Shaping a Small Binder for an Archaemetzincin

The target is archaemetzincin, possibly a single domain of it, from an unclassified member of Candidatus Bathyarchaeota. Its binding site is built from loops and short helical stretches that display aromatic, aliphatic and polar side chains.

Target sequence: MIVSVVPVGKVEESILKCVGEALSSAFPRTSYTILGEEVPIPRRAYNPFRRQYRAGLILTRILEVAEALGVDRALGVLDVDIYAPRMNFIFGEAQCPGRAALISLYRLRPEFYGFPRDMRLLKERAVKEAIHEIGHTLGLGHCSNPKCVMAFSLHIGMTDRKHPKFCEACRLEVEKRIREVP

Starting binder sequence: MSELEEALLQSLVNDLDEGIYPYYIEAESIEKDGDTYTVKATLYVVQDGKRKKIEVEKTMTYSN

The two are predicted to dock like this:
Amino acid sequence: MIVSVVPVGKVEESILKCVGEALSSAFPRTSYTILGEEVPIPRRAYNPFRRQYRAGLILTRILEVAEALGVDRALGVLDVDIYAPRMNFIFGEAQCPGRAALISLYRLRPEFYGFPRDMRLLKERAVKEAIHEIGHTLGLGHCSNPKCVMAFSLHIGMTDRKHPKFCEACRLEVEKRIREVP
Amino acid sequence: MSELEEALLQSLVNDLDEGIYPYYIEAESIEKDGDTYTVKATLYVVQDGKRKKIEVEKTMTYSN
């Protein structure tokens, strides 16, 4: 499986690299590339009433990027606040199953919550959310094990509690689903 | 966490006003009466750059 890590807007290169390396480690027979050019955030995705971007409109753009590159998956990495219908915010979104996923660093940053800047913690959080969303692109749902990376993260504390690893059941499902990727 | 618990806690998060950002939730109790659930929780939030606790109780109907 080939995953393109796609900067959507400005994103720190070290985070893109950290995410890509973690994806190649978490998923069997998986390699990554980093798209060398920034993809603009679709302006029509912005909701001025919410002061947030609608993730589904950005996800459509990321799917177009995956199709244009001919990669199995594209993971958009953003640094703007995102939402989905009936949700005040989300950390990421993915097609389930599909070729496109995204994560947002905006609410993963410790300073968003009034804590000091911490690049190590930001990278750890980004890795967990990236693995989670790519897991969805393979068709995995949420896991009831709170330590599994496929556990739903309602708030950042849940992200911090879970591991950047699949539980055994989800790992076996990943192995099965990856065999279906050409 | 069960799919039911996720939905109940998500409903609490969705009720938060703009500018109130949860970073941790501690569920105190979930009481069932038929299809009606009463959830008590402490929400740990940031508002105006300051961390604080909000105690909430919400009764909601959940059916699949």

The binder has 64 residues and meets the target mainly through its first helix and first strand. Residue numbers above 64 belong to the target, and the rest belong to the binder unless stated otherwise. Each round makes replacements in the incumbent, the best design so far. All structures and binding effects here are computed estimates that only experiments could confirm.

The first round changes valine 46 to leucine and arginine 51 to tryptophan. Val46, on the second strand, rests against Tyr113, and Arg51, on the third, lies against Phe115. The pair is predicted to diminish binding. No reliable model of the complex emerges, so a poor fit of the bulkier side chains is only a guess.

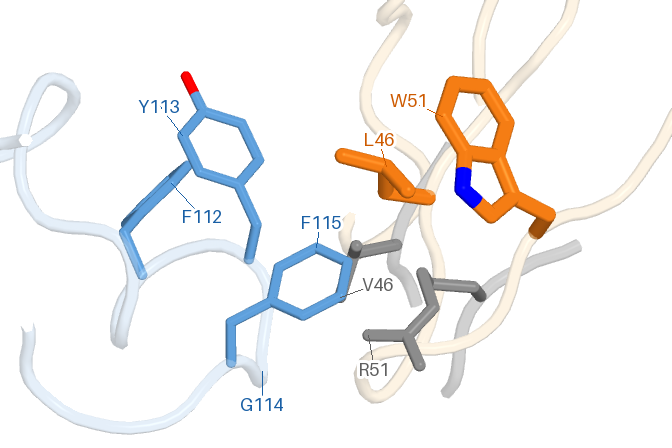
Valine 46 to leucine and arginine 51 to tryptophan near Tyr113 and Phe115, with old side chains gray, new ones orange and target residues blue. These views use one predicted model apiece and draw its polar contacts as dashes; the text follows the consensus of the predictions, so the two can differ.

Round two changes glutamate 18 to proline and alanine 27 to valine. Glu18, in a loop, forms a salt bridge with the target's Arg51, while Ala27, on the first strand, has no lasting target contact. These replacements are predicted to boost binding, and both enter the incumbent. Neither new residue steadily touches the target. The benefit may be internal, since proline stiffens loops and valine suits strands.

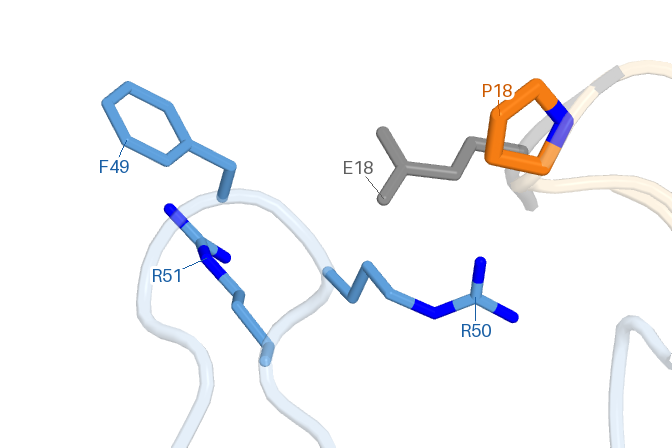
Glutamate 18 to proline, with the target's Phe49, Arg50 and Arg51.

Next come tyrosine 23 to phenylalanine and isoleucine 25 to alanine, both on the first strand. Tyr23 leans on Tyr113 and makes backbone hydrogen bonds with His155 and Gly157. Ile25 touches Leu154 and His155, and its backbone also bonds to His155. Binding is predicted to diminish sharply, and the binder can no longer be placed with confidence. Alanine probably gives up useful nonpolar contact, though the missing tyrosine hydroxyl may also matter.

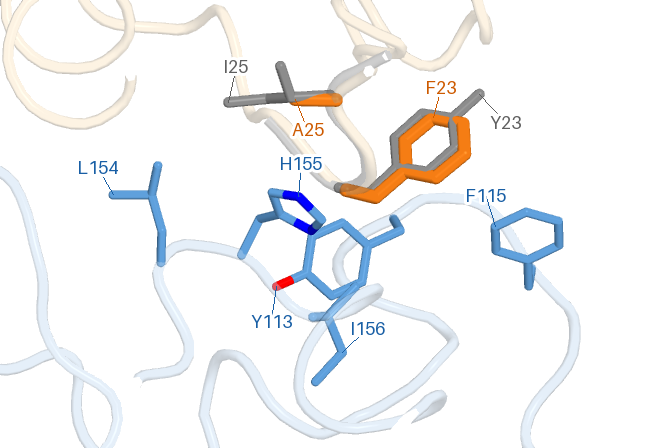
Tyrosine 23 to phenylalanine and isoleucine 25 to alanine, with target Tyr113, Leu154 and His155.

Round four changes asparagine 14 to glycine and isoleucine 25 to threonine. Asn14, in the first helix, hydrogen-bonds to the backbone of Arg86, and Ile25 still covers Leu154 and His155. This combination is predicted to diminish binding greatly, leaving no dependable structure. Glycine cannot make a side-chain bond and tends to loosen helices, while threonine brings a hydroxyl to a largely nonpolar contact. Either could be responsible.

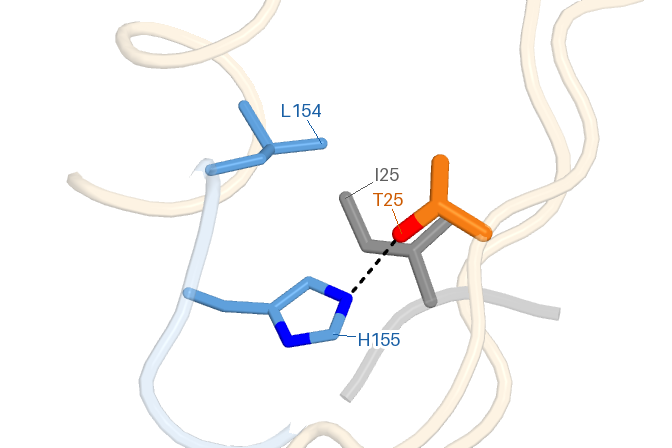
Isoleucine 25 to threonine beside target Leu154 and His155.

In round five, glutamine 10 to serine accompanies isoleucine 25 to valine. Gln10 reaches from the helix to Met87 and shares Leu154 with Ile25. The prediction is diminished binding. Ser10 retains Met87 and Val25 retains His155, but neither reaches Leu154, which suggests that covering this leucine is valuable.

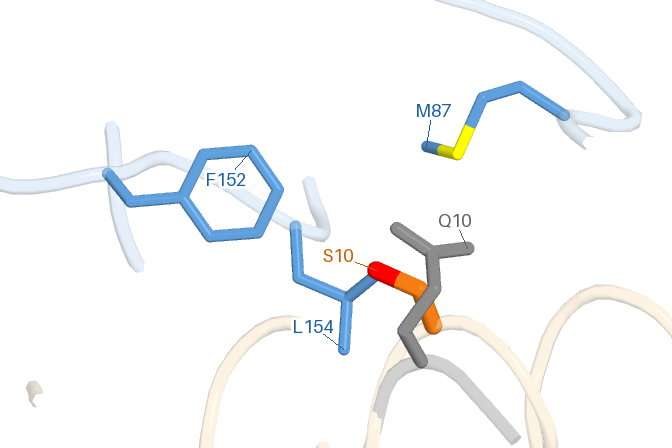
Glutamine 10 to serine, with target Met87, Phe152 and Leu154.

Round six changes tyrosine 24 to valine and isoleucine 25 to proline, at neighboring strand positions that both touch His155. Together they are predicted to diminish binding severely, and the bound arrangement becomes uncertain. Proline lacks a backbone amide hydrogen and distorts strands, so it may break the bond to His155. Losing the ring of Tyr24 could add to the cost.

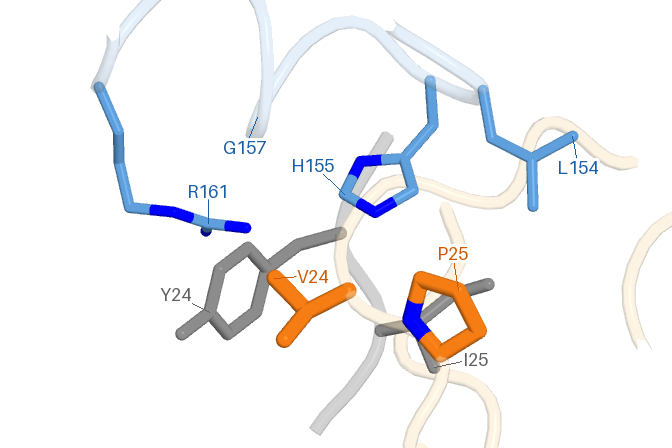
Tyrosine 24 to valine and isoleucine 25 to proline, with target Leu154, His155, Gly157 and Arg161.

Round seven combines leucine 8 to isoleucine, at a helix position without steady target contact, with isoleucine 25 to valine beside Leu154 and His155. The variant is predicted to diminish binding. Val25 keeps His155, but both it and Gln10 lose Leu154, although Leu9 gains Met158. The shorter valine is a plausible common cause here and in round five, but it is never tested alone.

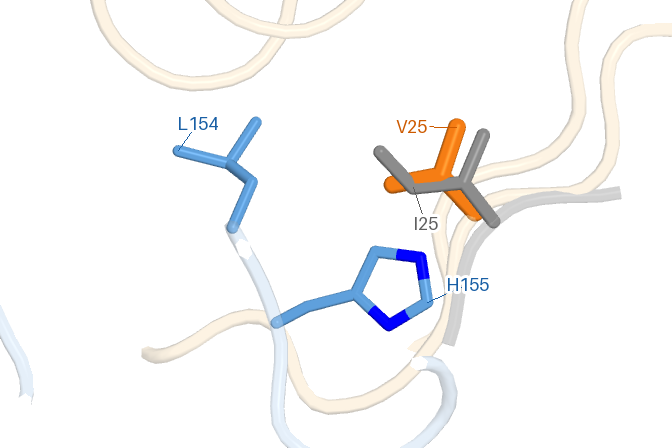
Isoleucine 25 to valine beside target Leu154 and His155.

Round eight changes glutamine 10 to valine and proline 22 to valine. Gln10 lies against Met87 and Leu154, and Pro22, on the first strand, against Phe89. The replacements are predicted to boost binding and join Pro18 and Val27 in the incumbent. Val10 touches Met87 and Phe152, and Val22 keeps Phe89, although Val13 loses a backbone hydrogen bond to Asn88. Valine may suit the greasy patch better than glutamine, or the strand better than proline, or both.

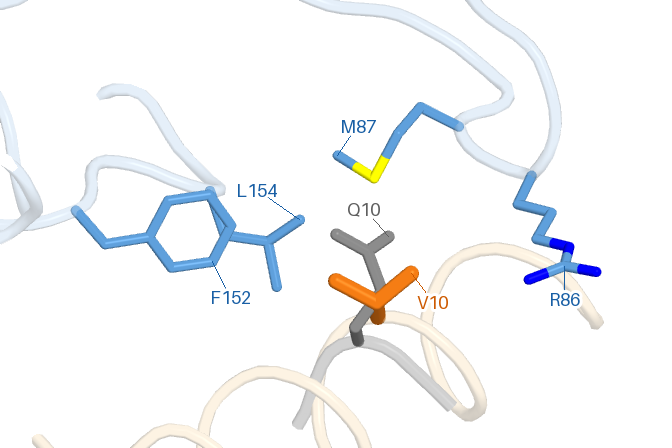
Glutamine 10 to valine, with target Arg86, Met87, Phe152 and Leu154.

Methionine 1 to lysine and asparagine 14 to serine follow. Met1 touches Met158 and shares a backbone hydrogen bond with Ser144. Asn14 now bonds to the backbones of Arg86 and Asn88 and nestles against the latter. Predicted binding diminishes steeply, with no trustworthy placement of the binder. Serine may be too short to span those backbone groups, and charged lysine may be a poor partner for Met158.

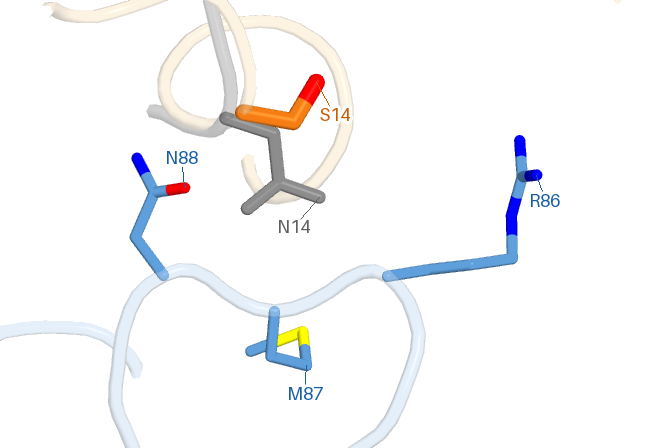
Asparagine 14 to serine beside target Arg86, Met87 and Asn88.

Round ten changes leucine 9 to phenylalanine and valine 10 to serine. Within the helix, Leu9 only grazes Leu154 and Met158, while Val10 meets Met87 and Phe152. The pair is predicted to diminish binding greatly, and the model settles on no clear complex. The ring may crowd the interface, and serine offers little to a hydrophobic patch.

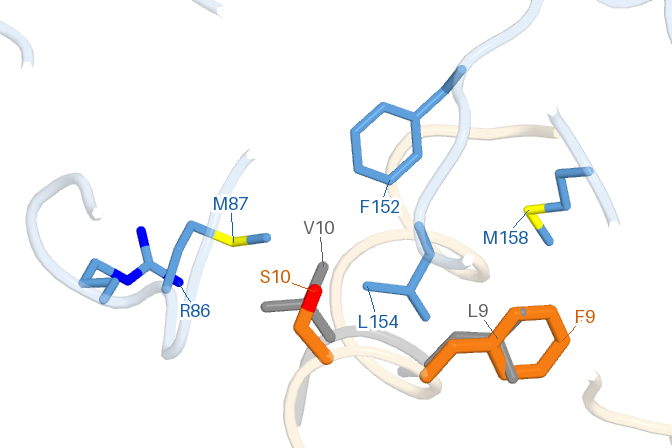
Leucine 9 to phenylalanine and valine 10 to serine, with target Met87, Phe152, Leu154 and Met158.

Round eleven changes valine 46 to isoleucine and arginine 51 to leucine, at the positions touching Tyr113 and Phe115. Binding is predicted to diminish. Ile46 still meets Tyr113 and Glu6 picks up His142, but Leu51 has no steady partner. The likely cost is the lost contact with Phe115, whose ring suits arginine's long chain and flat, charged tip.

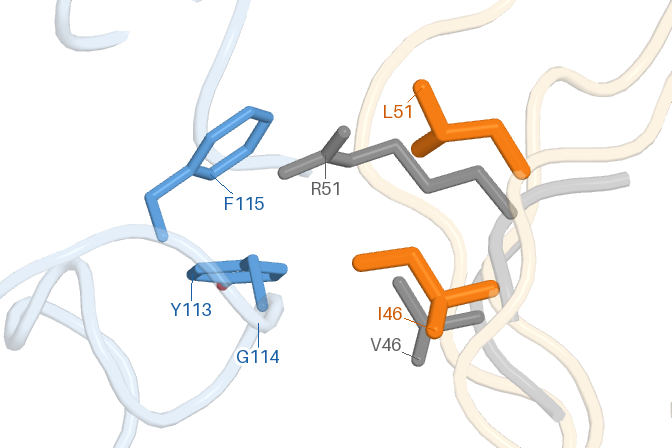
Valine 46 to isoleucine and arginine 51 to leucine, with target Tyr113, Gly114 and Phe115.

Round twelve changes asparagine 14 to histidine and tyrosine 23 to arginine. Asn14 bridges Arg86 and Asn88, while Tyr23 rests on Tyr113 and bonds through its backbone to His155 and Gly157. These replacements are predicted to diminish binding. His14 touches Met87, Asn88 and Phe89 and still bonds to Asn88, but no longer to Arg86. Arg23 keeps the tyrosine's contacts and adds Phe115, while Val22 loses Phe89. The added contacts apparently fail to repay those lost.

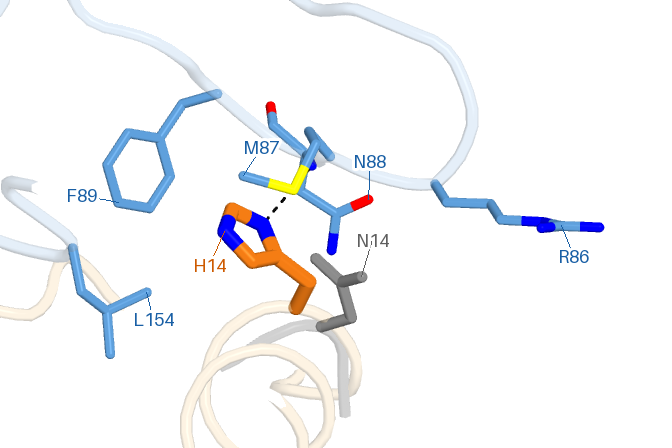
Asparagine 14 to histidine, with target Arg86, Met87, Asn88 and Phe89.

In round thirteen, asparagine 14 to tyrosine and arginine 51 to phenylalanine alter the bridge from Arg86 to Asn88 and the contact with Phe115. The result is strongly diminished predicted binding, without a credible bound structure. Tyrosine probably cannot reproduce the compact hydrogen bonding of asparagine, though losing the arginine may contribute.

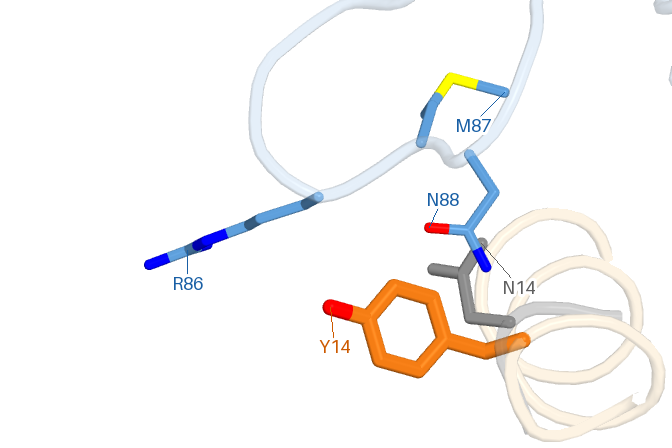
Asparagine 14 to tyrosine beside target Arg86, Met87 and Asn88.

Round fourteen changes glycine 19 to arginine and arginine 51 to lysine. Gly19 sits in a loop with no steady target contact, and Arg51 lies on Phe115. The pair is predicted to diminish binding. Lys51 keeps Phe115 and Arg19 finds no lasting partner, so the contacts do not explain the result. The loop may need glycine's flexibility, or lysine may be an imperfect substitute for arginine.

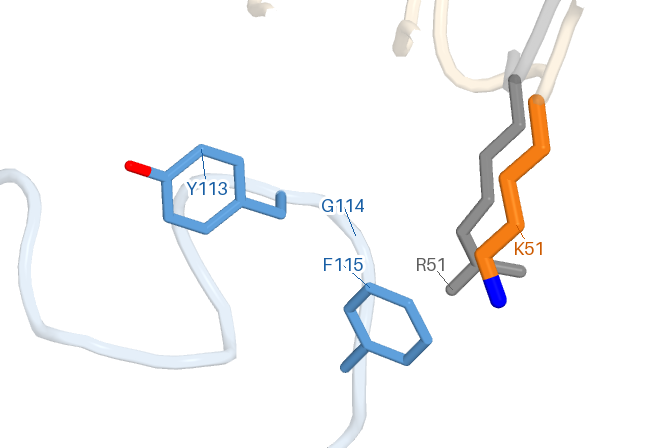
Arginine 51 to lysine, with target Tyr113, Gly114 and Phe115.

Round fifteen changes alanine 7 to isoleucine and isoleucine 25 to methionine. Ala7, in the helix, has no steady target contact, and Ile25 in this incumbent engages only His155. The replacements are predicted to boost binding greatly, and both are kept. Met25 reaches Leu154 while preserving the backbone bond to His155. Leu9 also settles against Leu154 and Glu6 against His142, although Met1 loses its bond to Ser144. Methionine's longer, flexible chain plausibly fits Leu154 better, but Ile7, though it makes no steady contact, may help indirectly.

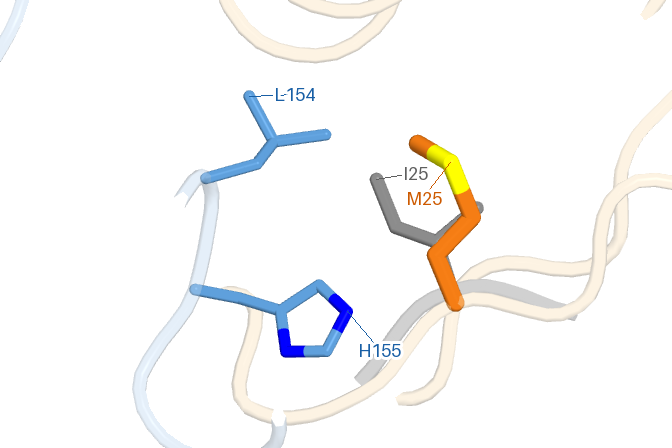
Isoleucine 25 to methionine beside target Leu154 and His155.

This last incumbent is the best design overall. It carries Ile7, Val10, Pro18, Val22, Met25 and Val27, has a confidently modelled interface, and is predicted to bind far better than the starting design.

Final binder sequence: MSELEEILLVSLVNDLDPGIYVYYMEVESIEKDGDTYTVKATLYVVQDGKRKKIEVEKTMTYSN

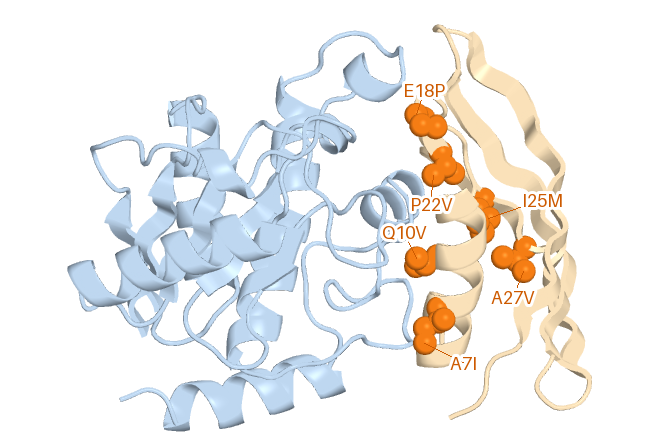
The whole final complex, with the target pale blue, the binder pale orange and side chains that differ from the start as orange spheres.

For this target, the predictions favor nonpolar cover of Leu154 and its neighbors Met87, Phe89 and Phe152, supplied by Leu9, Val10 and Val13 on the helix and by Val22 and a long, flexible Met25 on the strand. That strand should keep its backbone bonds to His155 and Gly157, with the rings of Tyr21, Tyr23 and Tyr24 against Phe112, Tyr113 and His155, respectively. Around this core, the favored design has Asn14 bonding to the backbones of Arg86 and Asn88, Glu6 bonding to His142, a compact Val46 on Tyr113, and the binder's Arg51 lying on Phe115 and bonding to the backbone of Gly114.

Because the replacements come in pairs, individual effects remain inferences. With that caution, the predictions favor keeping Asn14 and Arg51, and avoiding serine at position 10 and short, polar or proline residues at position 25.